Supplementary Note: Sequential mutations in a minibinder against a tick transposase domain-containing protein

The surface covered by the binder is strongly basic, with aromatic patches set among the charges. It combines one stretch of helix, several neighbouring strands and the loops beside them. Arginine side chains recur across it, tyrosine, phenylalanine and tryptophan supply flat nonpolar area, and one lysine-containing loop lies at its edge. The target is a transposase domain-containing protein from the tick Amblyomma americanum, and the sequence used may be a single domain of it. The binder is a minibinder of 93 residues. The complexes described here are computed models, and each judgement of better or worse binding comes from scoring those models, not from an experiment.

Target sequence: MNTLEQHSRALNLEIHGVQSCPGENLLSKVNEVAEKIKLPAVTQQEVNDLHRLPAKGSKIPIILVRFANKGTRDEWLRNRNELRADEKCCIYLNENLTKRNRQLLQRAKTWADDHGFRFAWYRHGRIYVRKESGETAYLIKDECDLDKIVT

Starting binder sequence: SIVDLFDKLSDEQLQKGMDSSDKPMTARQYSIANMVQDELDRNGMPPKELLDKIENKAGGNKKKKAAIKRMMKLDSDNDMVLQLARHLAALNQ

Predicted structure:
Amino acid sequence: MNTLEQHSRALNLEIHGVQSCPGENLLSKVNEVAEKIKLPAVTQQEVNDLHRLPAKGSKIPIILVRFANKGTRDEWLRNRNELRADEKCCIYLNENLTKRNRQLLQRAKTWADDHGFRFAWYRHGRIYVRKESGETAYLIKDECDLDKIVT
Amino acid sequence: SIVDLFDKLSDEQLQKGMDSSDKPMTARQYSIANMVQDELDRNGMPPKELLDKIENKAGGNKKKKAAIKRMMKLDSDNDMVLQLARHLAALNQ
């Protein structure tokens, strides 16, 4: 059974808020963000794909970055709080879920509804369920982890 | 706190946030979205849990509860964070 992964989305990052302009150099734009999050500039060889996503209306088109290395992508997400230091900063970083993780998250959400759990969510490549606010969050790596939770 | 800030929103400000849903995010809205993400990360909670806390504070305020219910139906946690930021950006404007 093939896992439906859309272009190794675990390596993908969405960059929001970078205004587009004619003739723009996307790698240069990405590296302006790298500086803001205090990470080294990335080279063309470290980026497997780099393009704008289509946008509706007047919305700023998202820059999609596919890193060659998951470690680099994870560093960017970990450092995104550096963007908060500049109140005038309009840049926002977000995760892009793989098809497999989207399916597992949906299964976890269904499981949560069926078992009286209020929360099922995805964060930094991991899926969690929690019954009530302030209680234990259970890490869900596969469907078997759901079966292990005593309800 | 984000909960207290949302509670300060008037009905007019709530509508402003809703009306901006299909417009480009402003710098202020993104800055607030980054603040929301930081609070969620520090507390290890999803946006839905933050929205639950906001709803509890709202008590019987029907317009706040309706806005919260609408946000909870969004397709992704990121959409919840961005829409929450749109509402909060209307505060004091």
């Amino acid at each position: 059974m093939n896992t439906l992964e859309q272009h190794s989305r675990a390596l993908n990052l969405e960059i929001h808020g970078v205004q587009s302009c004619p003739g723009e150099n996307l790698l240069s734009k990405v590296n302006e963000v790298a500086e803001k999050i205090k990470l080294p500039a990335v080279t063309q060889q470290e980026v497997n794909d780099l393009h704008r996503l289509p946008a509706k209306g007047s919305k700023i088109p998202i820059i999609l970055v596919r890193f060659a290395n998951k470690g680099t992508r994870d560093e960017w997400l970990r450092n995104r709080n550096e963007l908060r230091a500049d109140e005038k900063c309009c840049i926002y970083l977000n995760e892009n879920l793989t098809k497999r993780n989207r399916q597992l998250l949906q299964r976890a959400k269904t499981w949560a509804d069926d078992h009286g759990f209020r929360f099922a969510w995805y964060r930094h490549g991991r899926i969690y369920v929690r019954k009530e606010s302030g209680e234990t969050a259970y890490l869900i790596k596969d469907e078997c982890d759901l079966d292990k939770i005593v309800t | 706190s984000i909960v207290d800030l949302f509670d300060k929103l008037s009905d007019e400000q709530l509508q402003k946030g809703m009306d901006s849903s299909d417009k480009p995010m402003t710098a202020r809205q993104y800055s607030i979205a980054n603040m929301v993400q930081d609070e969620l990360d520090r507390n290890g909670m999803p946006p839905k849990e933050l929205l639950d806390k906001i709803e509890n504070k709202a008590g019987g305020n029907k317009k706040k509860k309706a806005a919260i219910k609408r946000m909870m139906k969004l397709d992704s946690d990121n959409d919840m964070v961005l829409q929450l930021a749109r509402h909060l950006a209307a505060l004091n404007q």

In the starting model, helix 3 of the binder runs along the target's Cys90 to Tyr92 and reaches Arg84. Helix 4 and the loop before it meet the target's Arg118, Phe119, Trp121, Arg130 and Ser133. Helix 6 lies near the target's Tyr92 and Asn94, and the loop leading into helix 3 touches Ser58 and Lys59. Acidic binder residues sit opposite several target arginines: Asp38 pairs with Arg84, Asp41 with Arg80 and Arg123, Glu49 with Arg130, and Asp52 with Arg118. Each design below is compared with the parent sequence, meaning the best design so far. At the outset that is the starting sequence.

1. The first design carries Asn34Tyr. Asn34 lies in helix 3, where its side chain hydrogen-bonds to the backbone of the target's Ile91. The Asn34Tyr variant's predicted grip on the target is tighter than before, by a plain margin. Tyr34 now lies against the target's Arg84 and Tyr92, and its side chain hydrogen-bonds to the backbone of Leu93. Elsewhere, the backbones of Ser21 and Asp22 gain hydrogen bonds to Lys59 and Ser58, while Asp41 loses its salt bridge with Arg80. A likely reason is that tyrosine offers a large aromatic surface and still keeps a polar group. Asn34Tyr enters the parent sequence.

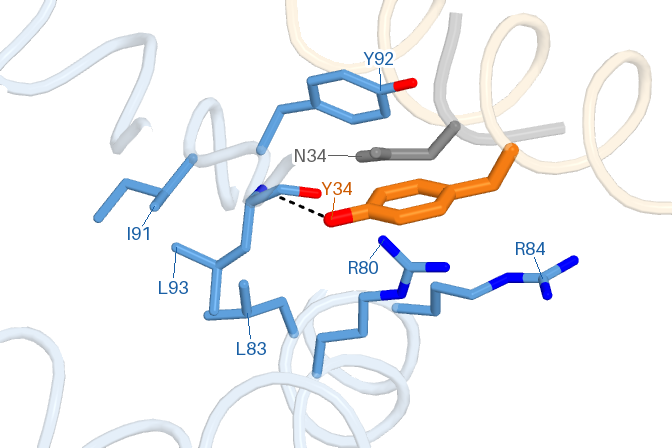
Close-up of Asn34Tyr, with the old side chain in gray, the new one in orange, and the target's Arg80, Leu83, Arg84, Ile91, Tyr92 and Leu93 in blue. In every panel, a dashed line is a polar contact in that particular model; a bond that most other predictions lack is treated as absent in the text.

2. The next design carries Pro46Glu. Pro46 sits in the loop before helix 4 and rests on the target's Phe119 and Trp121. In silico, Pro46Glu should lower affinity for the target by a wide margin. The model gives Glu46 no dependable placement, so its contacts cannot be read. A charged side chain is probably a poor substitute for a nonpolar one beside two aromatic residues. The parent sequence is unchanged.

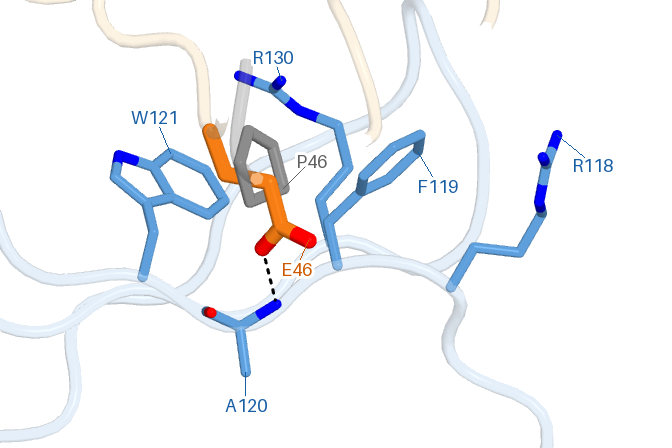
Close-up of Pro46Glu, with the target's Arg118, Phe119, Ala120, Trp121 and Arg130.

3. This design carries Ala27Arg. Ala27, in helix 3, touches the target's Lys88 in the parent model. Provided Ala27Arg is present, the binder's hold on the target is predicted to loosen, plainly though not drastically. Arg27 does make more contacts: its side chain hydrogen-bonds to the backbone of Lys88 and also touches Lys88, Cys89 and Cys90. The binder's Lys48 no longer sits close to the like charge of Arg118. The added contacts evidently do not pay for themselves, perhaps because a small nonpolar side chain suits this spot better than a long polar one. The parent sequence stands.

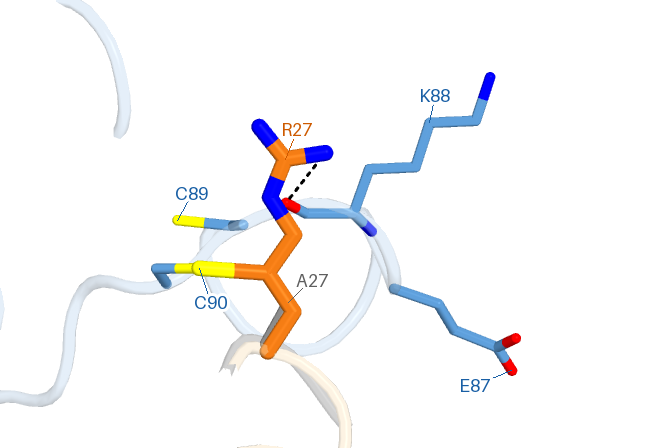
Close-up of Ala27Arg, with the target's Glu87, Lys88, Cys89 and Cys90.

4. This design carries Glu49Val. Glu49, in helix 4, forms a salt bridge with the target's Arg130, hydrogen-bonds through its side chain to Ser133 and to the backbone of Gly134, and lies against Phe119. Should the binder carry Glu49Val, its affinity for the target is predicted to fall sharply. Val49 cannot be placed with confidence. Valine has neither charge nor polar group, so it can replace neither the salt bridge nor the hydrogen bonds. The parent sequence is retained.

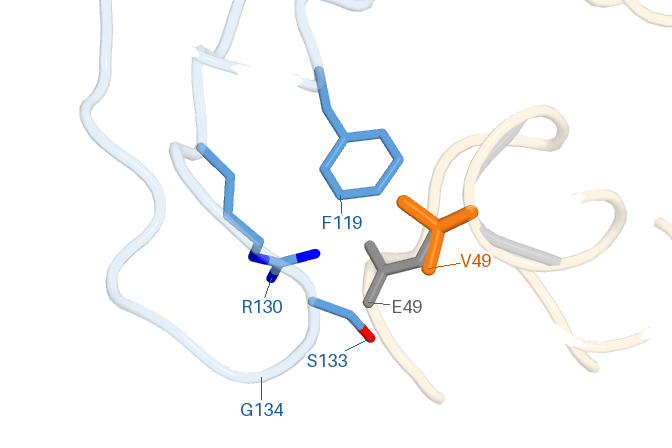
Close-up of Glu49Val, the variant laid onto the earlier design's pose, with the target's Phe119, Arg130, Ser133 and Gly134.

5. The same position now takes Glu49Arg, which replaces the acidic partner of the target's Arg130 and the hydrogen bonds to Ser133 and Gly134. Per the run's predictions, Glu49Arg appears to compromise binding severely. No reliable position emerges for the new side chain. The likely problem is charge, since arginine would set a positive group where the target already presents one. The parent sequence remains as it was.

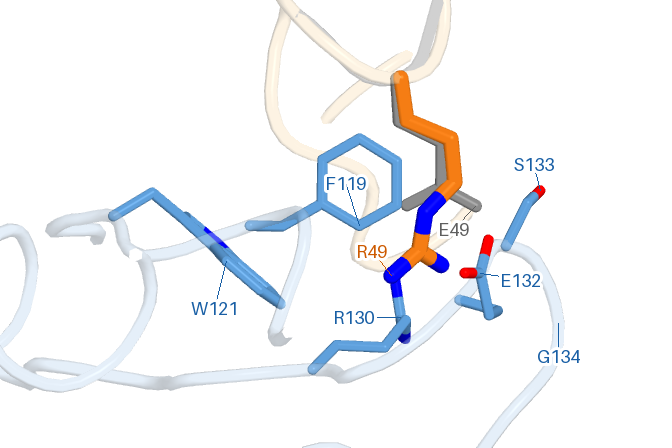
Close-up of Glu49Arg, the variant laid onto the earlier design's pose, with the target's Phe119, Trp121, Arg130, Glu132, Ser133 and Gly134.

6. Glu49Ile is the next mutation, again removing the glutamate that holds the target's Arg130, Ser133 and Gly134. The Glu49Ile variant's predicted grip on the target is far looser than before. The model does not settle on a trustworthy arrangement for Ile49. Isoleucine is larger than valine but equally unable to form a salt bridge or a side-chain hydrogen bond, which probably explains the similar result. The parent sequence is kept.

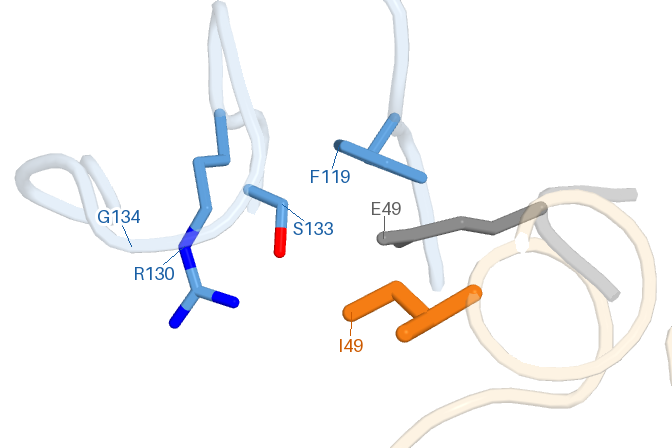
Close-up of Glu49Ile, with the target's Phe119, Arg130, Ser133 and Gly134.

7. Glu49Asp follows. It keeps the negative charge that faces the target's Arg130 but shortens the side chain by one carbon. In silico, Glu49Asp should lower affinity for the target, and by a large margin. Asp49 has no dependable placement either. Charge alone therefore seems insufficient here, and the shorter side chain may fail to reach the partners that glutamate holds. The parent sequence does not change.

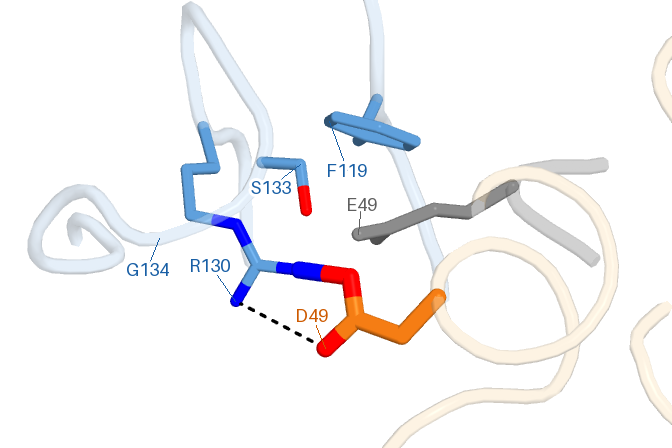
Close-up of Glu49Asp, with the target's Phe119, Arg130, Ser133 and Gly134.

8. This design carries Val81Trp. Val81, in helix 6, makes only marginal contact with the target's Tyr92. Provided Val81Trp is present, the binder's hold on the target is predicted to loosen by a plain margin. Trp81 makes no lasting contact with the target. In the same model Leu82 leaves Tyr92, and the backbones of Ser21 and Asp22 lose hydrogen bonds to Lys59 and Ser58. The extra bulk may disturb its surroundings without gaining any target surface. The parent sequence stays in place.

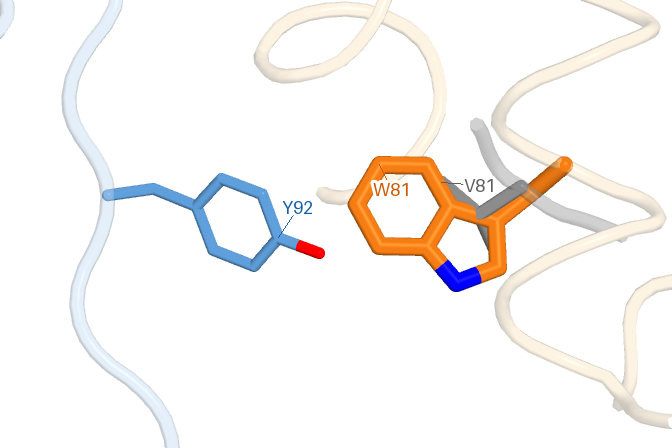
Close-up of Val81Trp, with the target's Tyr92.

9. This design carries Tyr30Thr. Tyr30, in helix 3, touches the target's His16, Gly17, Cys90 and Tyr92. Should the binder carry Tyr30Thr, its affinity for the target is predicted to rise plainly. Thr30 keeps only the contact with Cys90. Gln37 gains a contact with Arg123 but gives up its hydrogen bond to Tyr92, Pro24 leaves Ser58, and Ser21 loses its backbone hydrogen bond to Lys59. The contacts thin out overall, so they do not explain the gain. Tyr30Thr joins Asn34Tyr in the parent sequence.

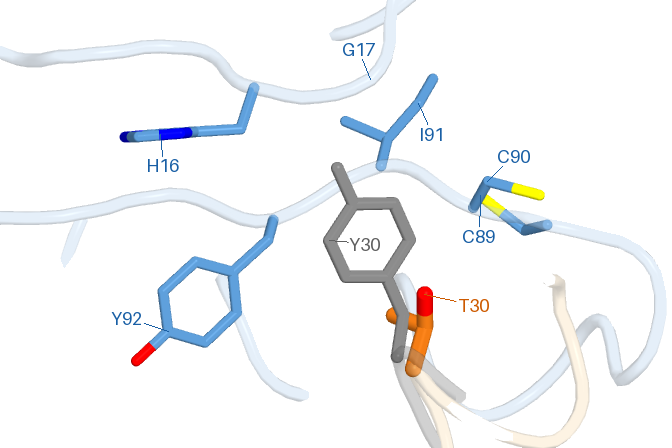
Close-up of Tyr30Thr, with the target's His16, Gly17, Cys89, Cys90, Ile91 and Tyr92.

10. This design carries Met25Phe. Met25 sits in the loop before helix 3 and only grazes the target's Cys90. Per the run's predictions, Met25Phe appears to compromise binding heavily. Phe25 makes slight contact with Cys90 and Tyr92. Tyr34 shifts its contacts, gaining Arg80, Leu83 and the backbone of Leu93 while losing the backbone of Ile91. Asp22 loses a backbone hydrogen bond to Ser58, and Pro24 leaves Ile60. These mixed changes do not account for so large a drop. The parent sequence is unaltered.

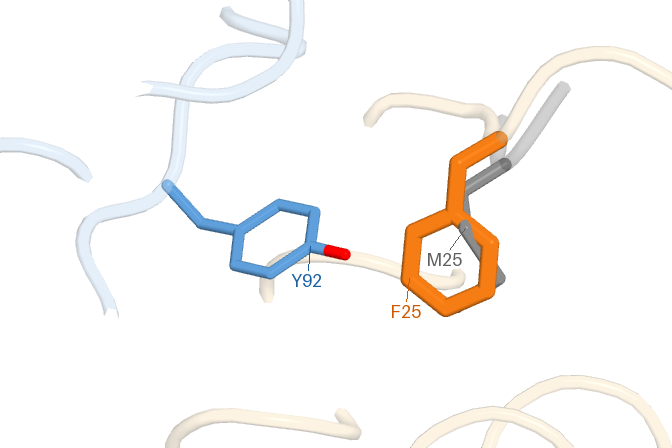
Close-up of Met25Phe, with the target's Tyr92.

11. This design carries Gln37Tyr. Gln37, in helix 3, touches the target's Arg123 in the current parent model. The Gln37Tyr variant's predicted grip on the target is plainly looser than before. Tyr37 still touches Arg123 and gains no other partner. The larger aromatic side chain thus brings no visible benefit, and the contacts leave the loss unexplained. The parent sequence holds its place.

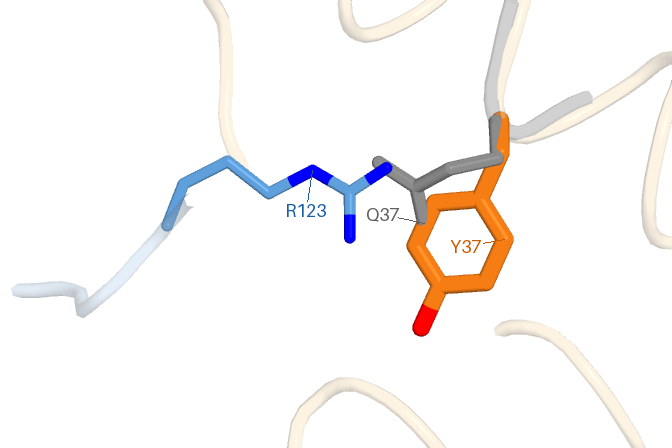
Close-up of Gln37Tyr, with the target's Arg123.

12. Glu49Ala returns to helix 4 and cuts the side chain back to a single methyl group, where glutamate pairs with the target's Arg130 and hydrogen-bonds to Ser133 and the backbone of Gly134. In silico, Glu49Ala should lower affinity for the target by a wide margin. Ala49 is not placed with any confidence. Alanine lacks the charge, the polarity and the length of glutamate, a sufficient likely reason. The parent sequence persists.

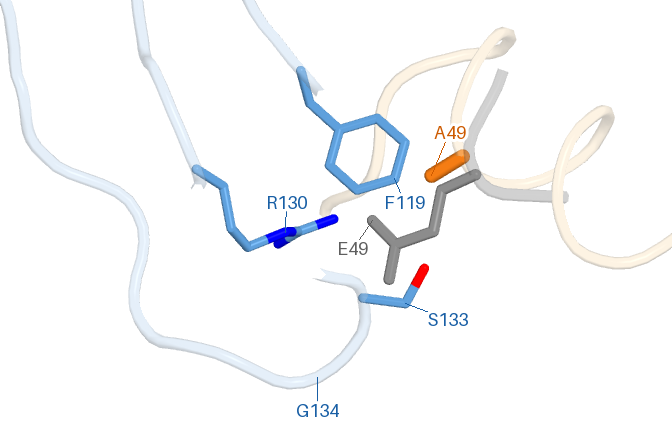
Close-up of Glu49Ala, with the target's Phe119, Arg130, Ser133 and Gly134.

13. This design carries Asp22Thr. Asp22 lies in the loop before helix 3, and its backbone, not its side chain, hydrogen-bonds to the target's Ser58. Provided Asp22Thr is present, the binder's hold on the target is predicted to loosen plainly. Thr22 keeps the backbone hydrogen bond to Ser58, while Gln37 loses its contact with Arg123. The mutation also removes a negative charge near a basic surface, which may matter, although no contact shows it directly. The parent sequence is again retained.

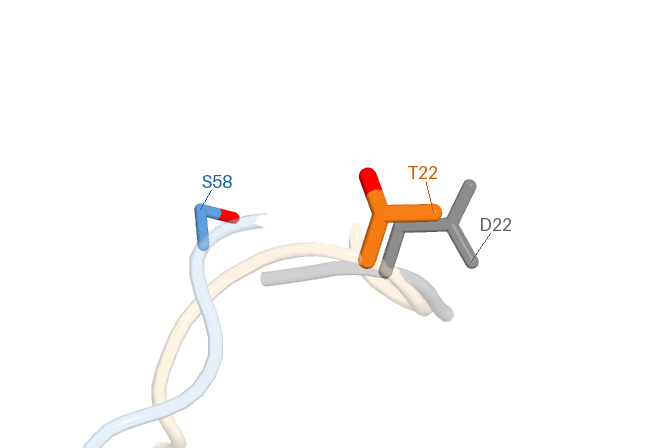
Close-up of Asp22Thr, with the target's Ser58.

14. This design carries Leu82Phe. Leu82, in helix 6, has no lasting target contact in the current parent model. Should the binder carry Leu82Phe, its affinity for the target is predicted to rise by a plain margin. Phe82 lies against the target's His16 and Tyr92. Pro24 also touches Ser58, Ala33 touches Tyr92, and the side chain of Tyr34 hydrogen-bonds to the backbone of Leu93. The larger aromatic side chain probably helps by covering two ring-bearing target residues that leucine leaves alone. Leu82Phe enters the parent sequence beside Asn34Tyr and Tyr30Thr.

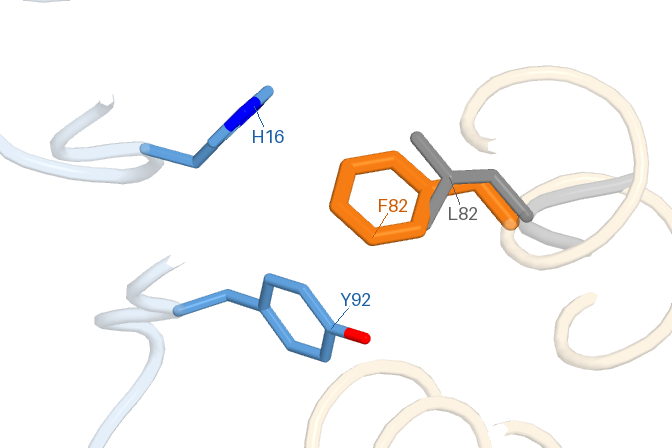
Close-up of Leu82Phe, with the target's His16 and Tyr92.

15. This design carries Ala27Asn. Ala27 again touches the target's Lys88. Per the run's predictions, Ala27Asn appears to compromise binding strongly. Asn27 touches Glu87 instead. Asp22 loses its backbone-to-backbone hydrogen bond with Ser58, Pro24 leaves Ser58, and Arg86 is no longer near the like charge of Lys59. As with arginine at this position, the new side chain is larger and more polar than alanine, which may be what the site disfavors. The parent sequence remains.

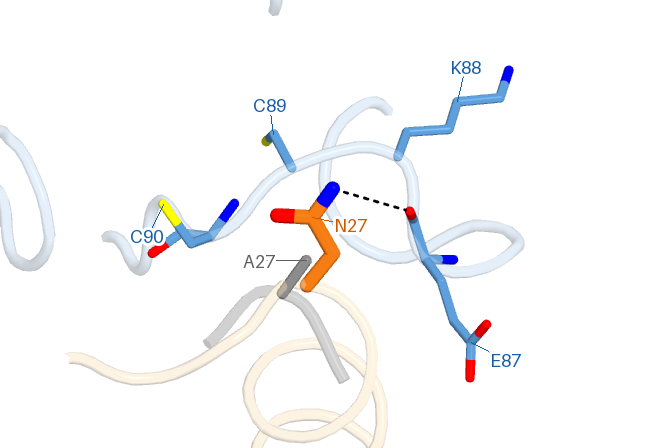
Close-up of Ala27Asn, with the target's Glu87, Lys88, Cys89 and Cys90.

16. This design carries Pro46Gly, at the loop position that rests on the target's Phe119 and Trp121. The Pro46Gly variant's predicted grip on the target is about as tight as before. Gly46 keeps only a faint contact with Trp121. Lys48 leaves Phe119, loses its side-chain hydrogen bond to the backbone of Arg118, and no longer sits near that residue's like charge. The contacts do not show why these losses cost so little. With no gain predicted, the mutation is not carried forward.

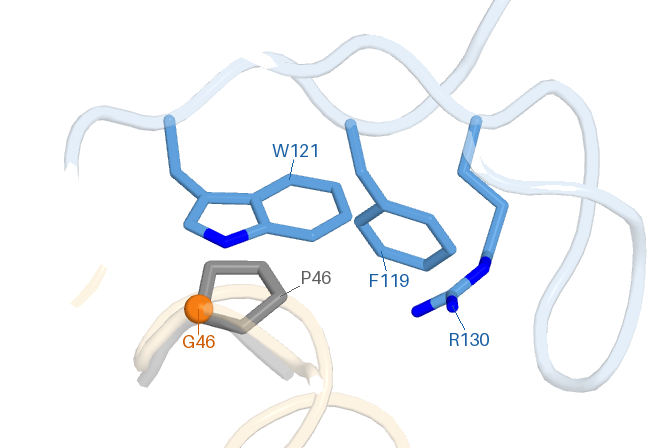
Close-up of Pro46Gly, with the target's Phe119, Trp121 and Arg130.

17. Tyr34Asn restores the starting residue at position 34 within the current parent sequence. Tyr34 touches the target's Arg80, Arg84 and Tyr92, and its side chain hydrogen-bonds to the backbones of Ile91 and Leu93. In silico, Tyr34Asn should lower affinity for the target substantially. No trustworthy placement is found for Asn34. Asparagine is smaller and has no aromatic ring, so it probably cannot cover the same surface. The parent sequence keeps Tyr34.

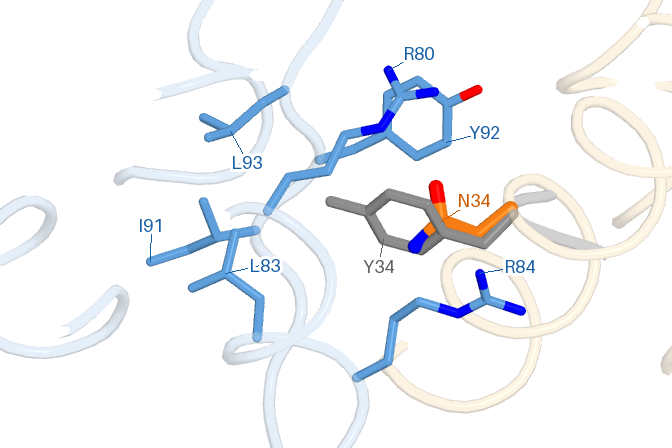
Close-up of Tyr34Asn, the variant laid onto the earlier design's pose, with the target's Arg80, Leu83, Arg84, Ile91, Tyr92 and Leu93.

18. This design carries Thr26Tyr. Thr26, in the loop before helix 3, makes only slight contact with the target's Cys90. Provided Thr26Tyr is present, the binder's hold on the target is predicted to loosen greatly. Tyr26 touches Cys90 no more than threonine does. Asp22 loses its backbone-to-backbone hydrogen bond with Ser58, and Arg86 moves out of range of Lys59. These small changes do not explain the size of the fall. The parent sequence stands as the best design.

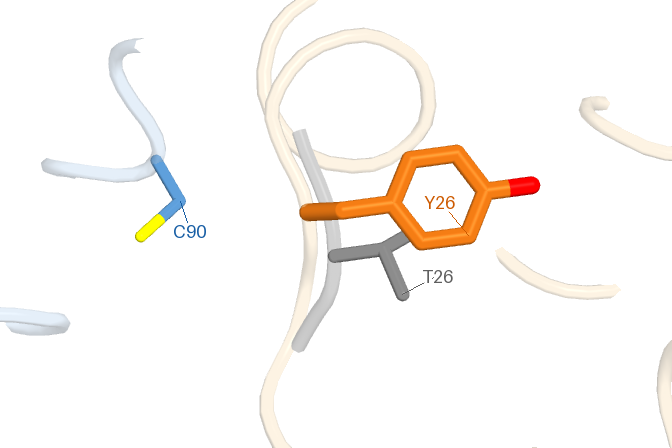
Close-up of Thr26Tyr, with the target's Cys90.

The best design overall carries Tyr30Thr/Asn34Tyr/Leu82Phe. Its predicted binding is far better than that of the starting sequence, and its interface is modelled with confidence.

Final binder sequence: SIVDLFDKLSDEQLQKGMDSSDKPMTARQTSIAYMVQDELDRNGMPPKELLDKIENKAGGNKKKKAAIKRMMKLDSDNDMVFQLARHLAALNQ

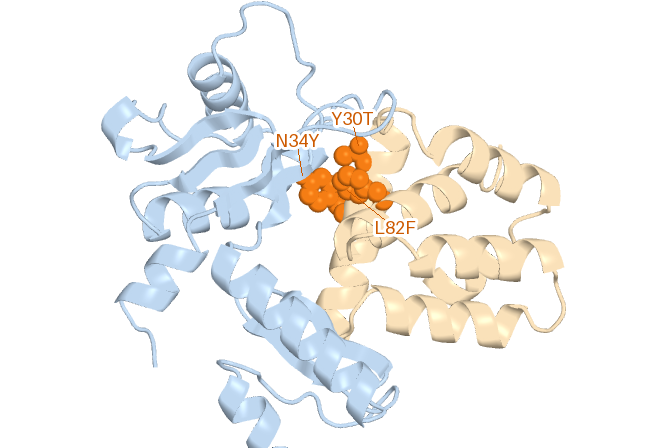
The whole final complex, with the target in pale blue, the binder in pale orange, and the side chains that differ from the start shown as orange spheres.

Taken together, the predictions favor a binder that answers this target's positive charge with well-placed acids and covers its aromatic patches with rings at selected positions. The clearest requirement is at position 49, facing the target's Arg130, Ser133 and Gly134. Only glutamate serves there among the residues tried: nonpolar, positively charged and shorter acidic replacements are all predicted to be much worse. Asp38, Asp41 and Asp52 also pair with target arginines in the final model. Keeping them is sensible, although no mutation tests them.

Position 34 favors tyrosine over asparagine, a preference seen in both directions, with the ring near the target's Arg84 and Tyr92 and the polar end able to bond to the strand backbone. Position 82 favors phenylalanine over leucine, against His16 and Tyr92. Position 30 favors threonine over tyrosine, for reasons the contacts leave open. Position 27 is best left as alanine, since both larger polar residues tried there are predicted to weaken binding. Position 46 tolerates glycine about as well as proline but not glutamate, so an acid is not welcome everywhere on this basic surface.

The main thing to avoid is adding bulk for its own sake. Aromatic residues at positions 25, 26, 37 and 81 gain little or no target surface, and all are predicted to weaken binding. Asp22 also merits keeping, even though its hydrogen bonds to the target come from its backbone. Finally, a longer contact list is not a reliable guide: Ala27Arg adds contacts and is predicted to bind less well, whereas Tyr30Thr sheds them and is predicted to bind better.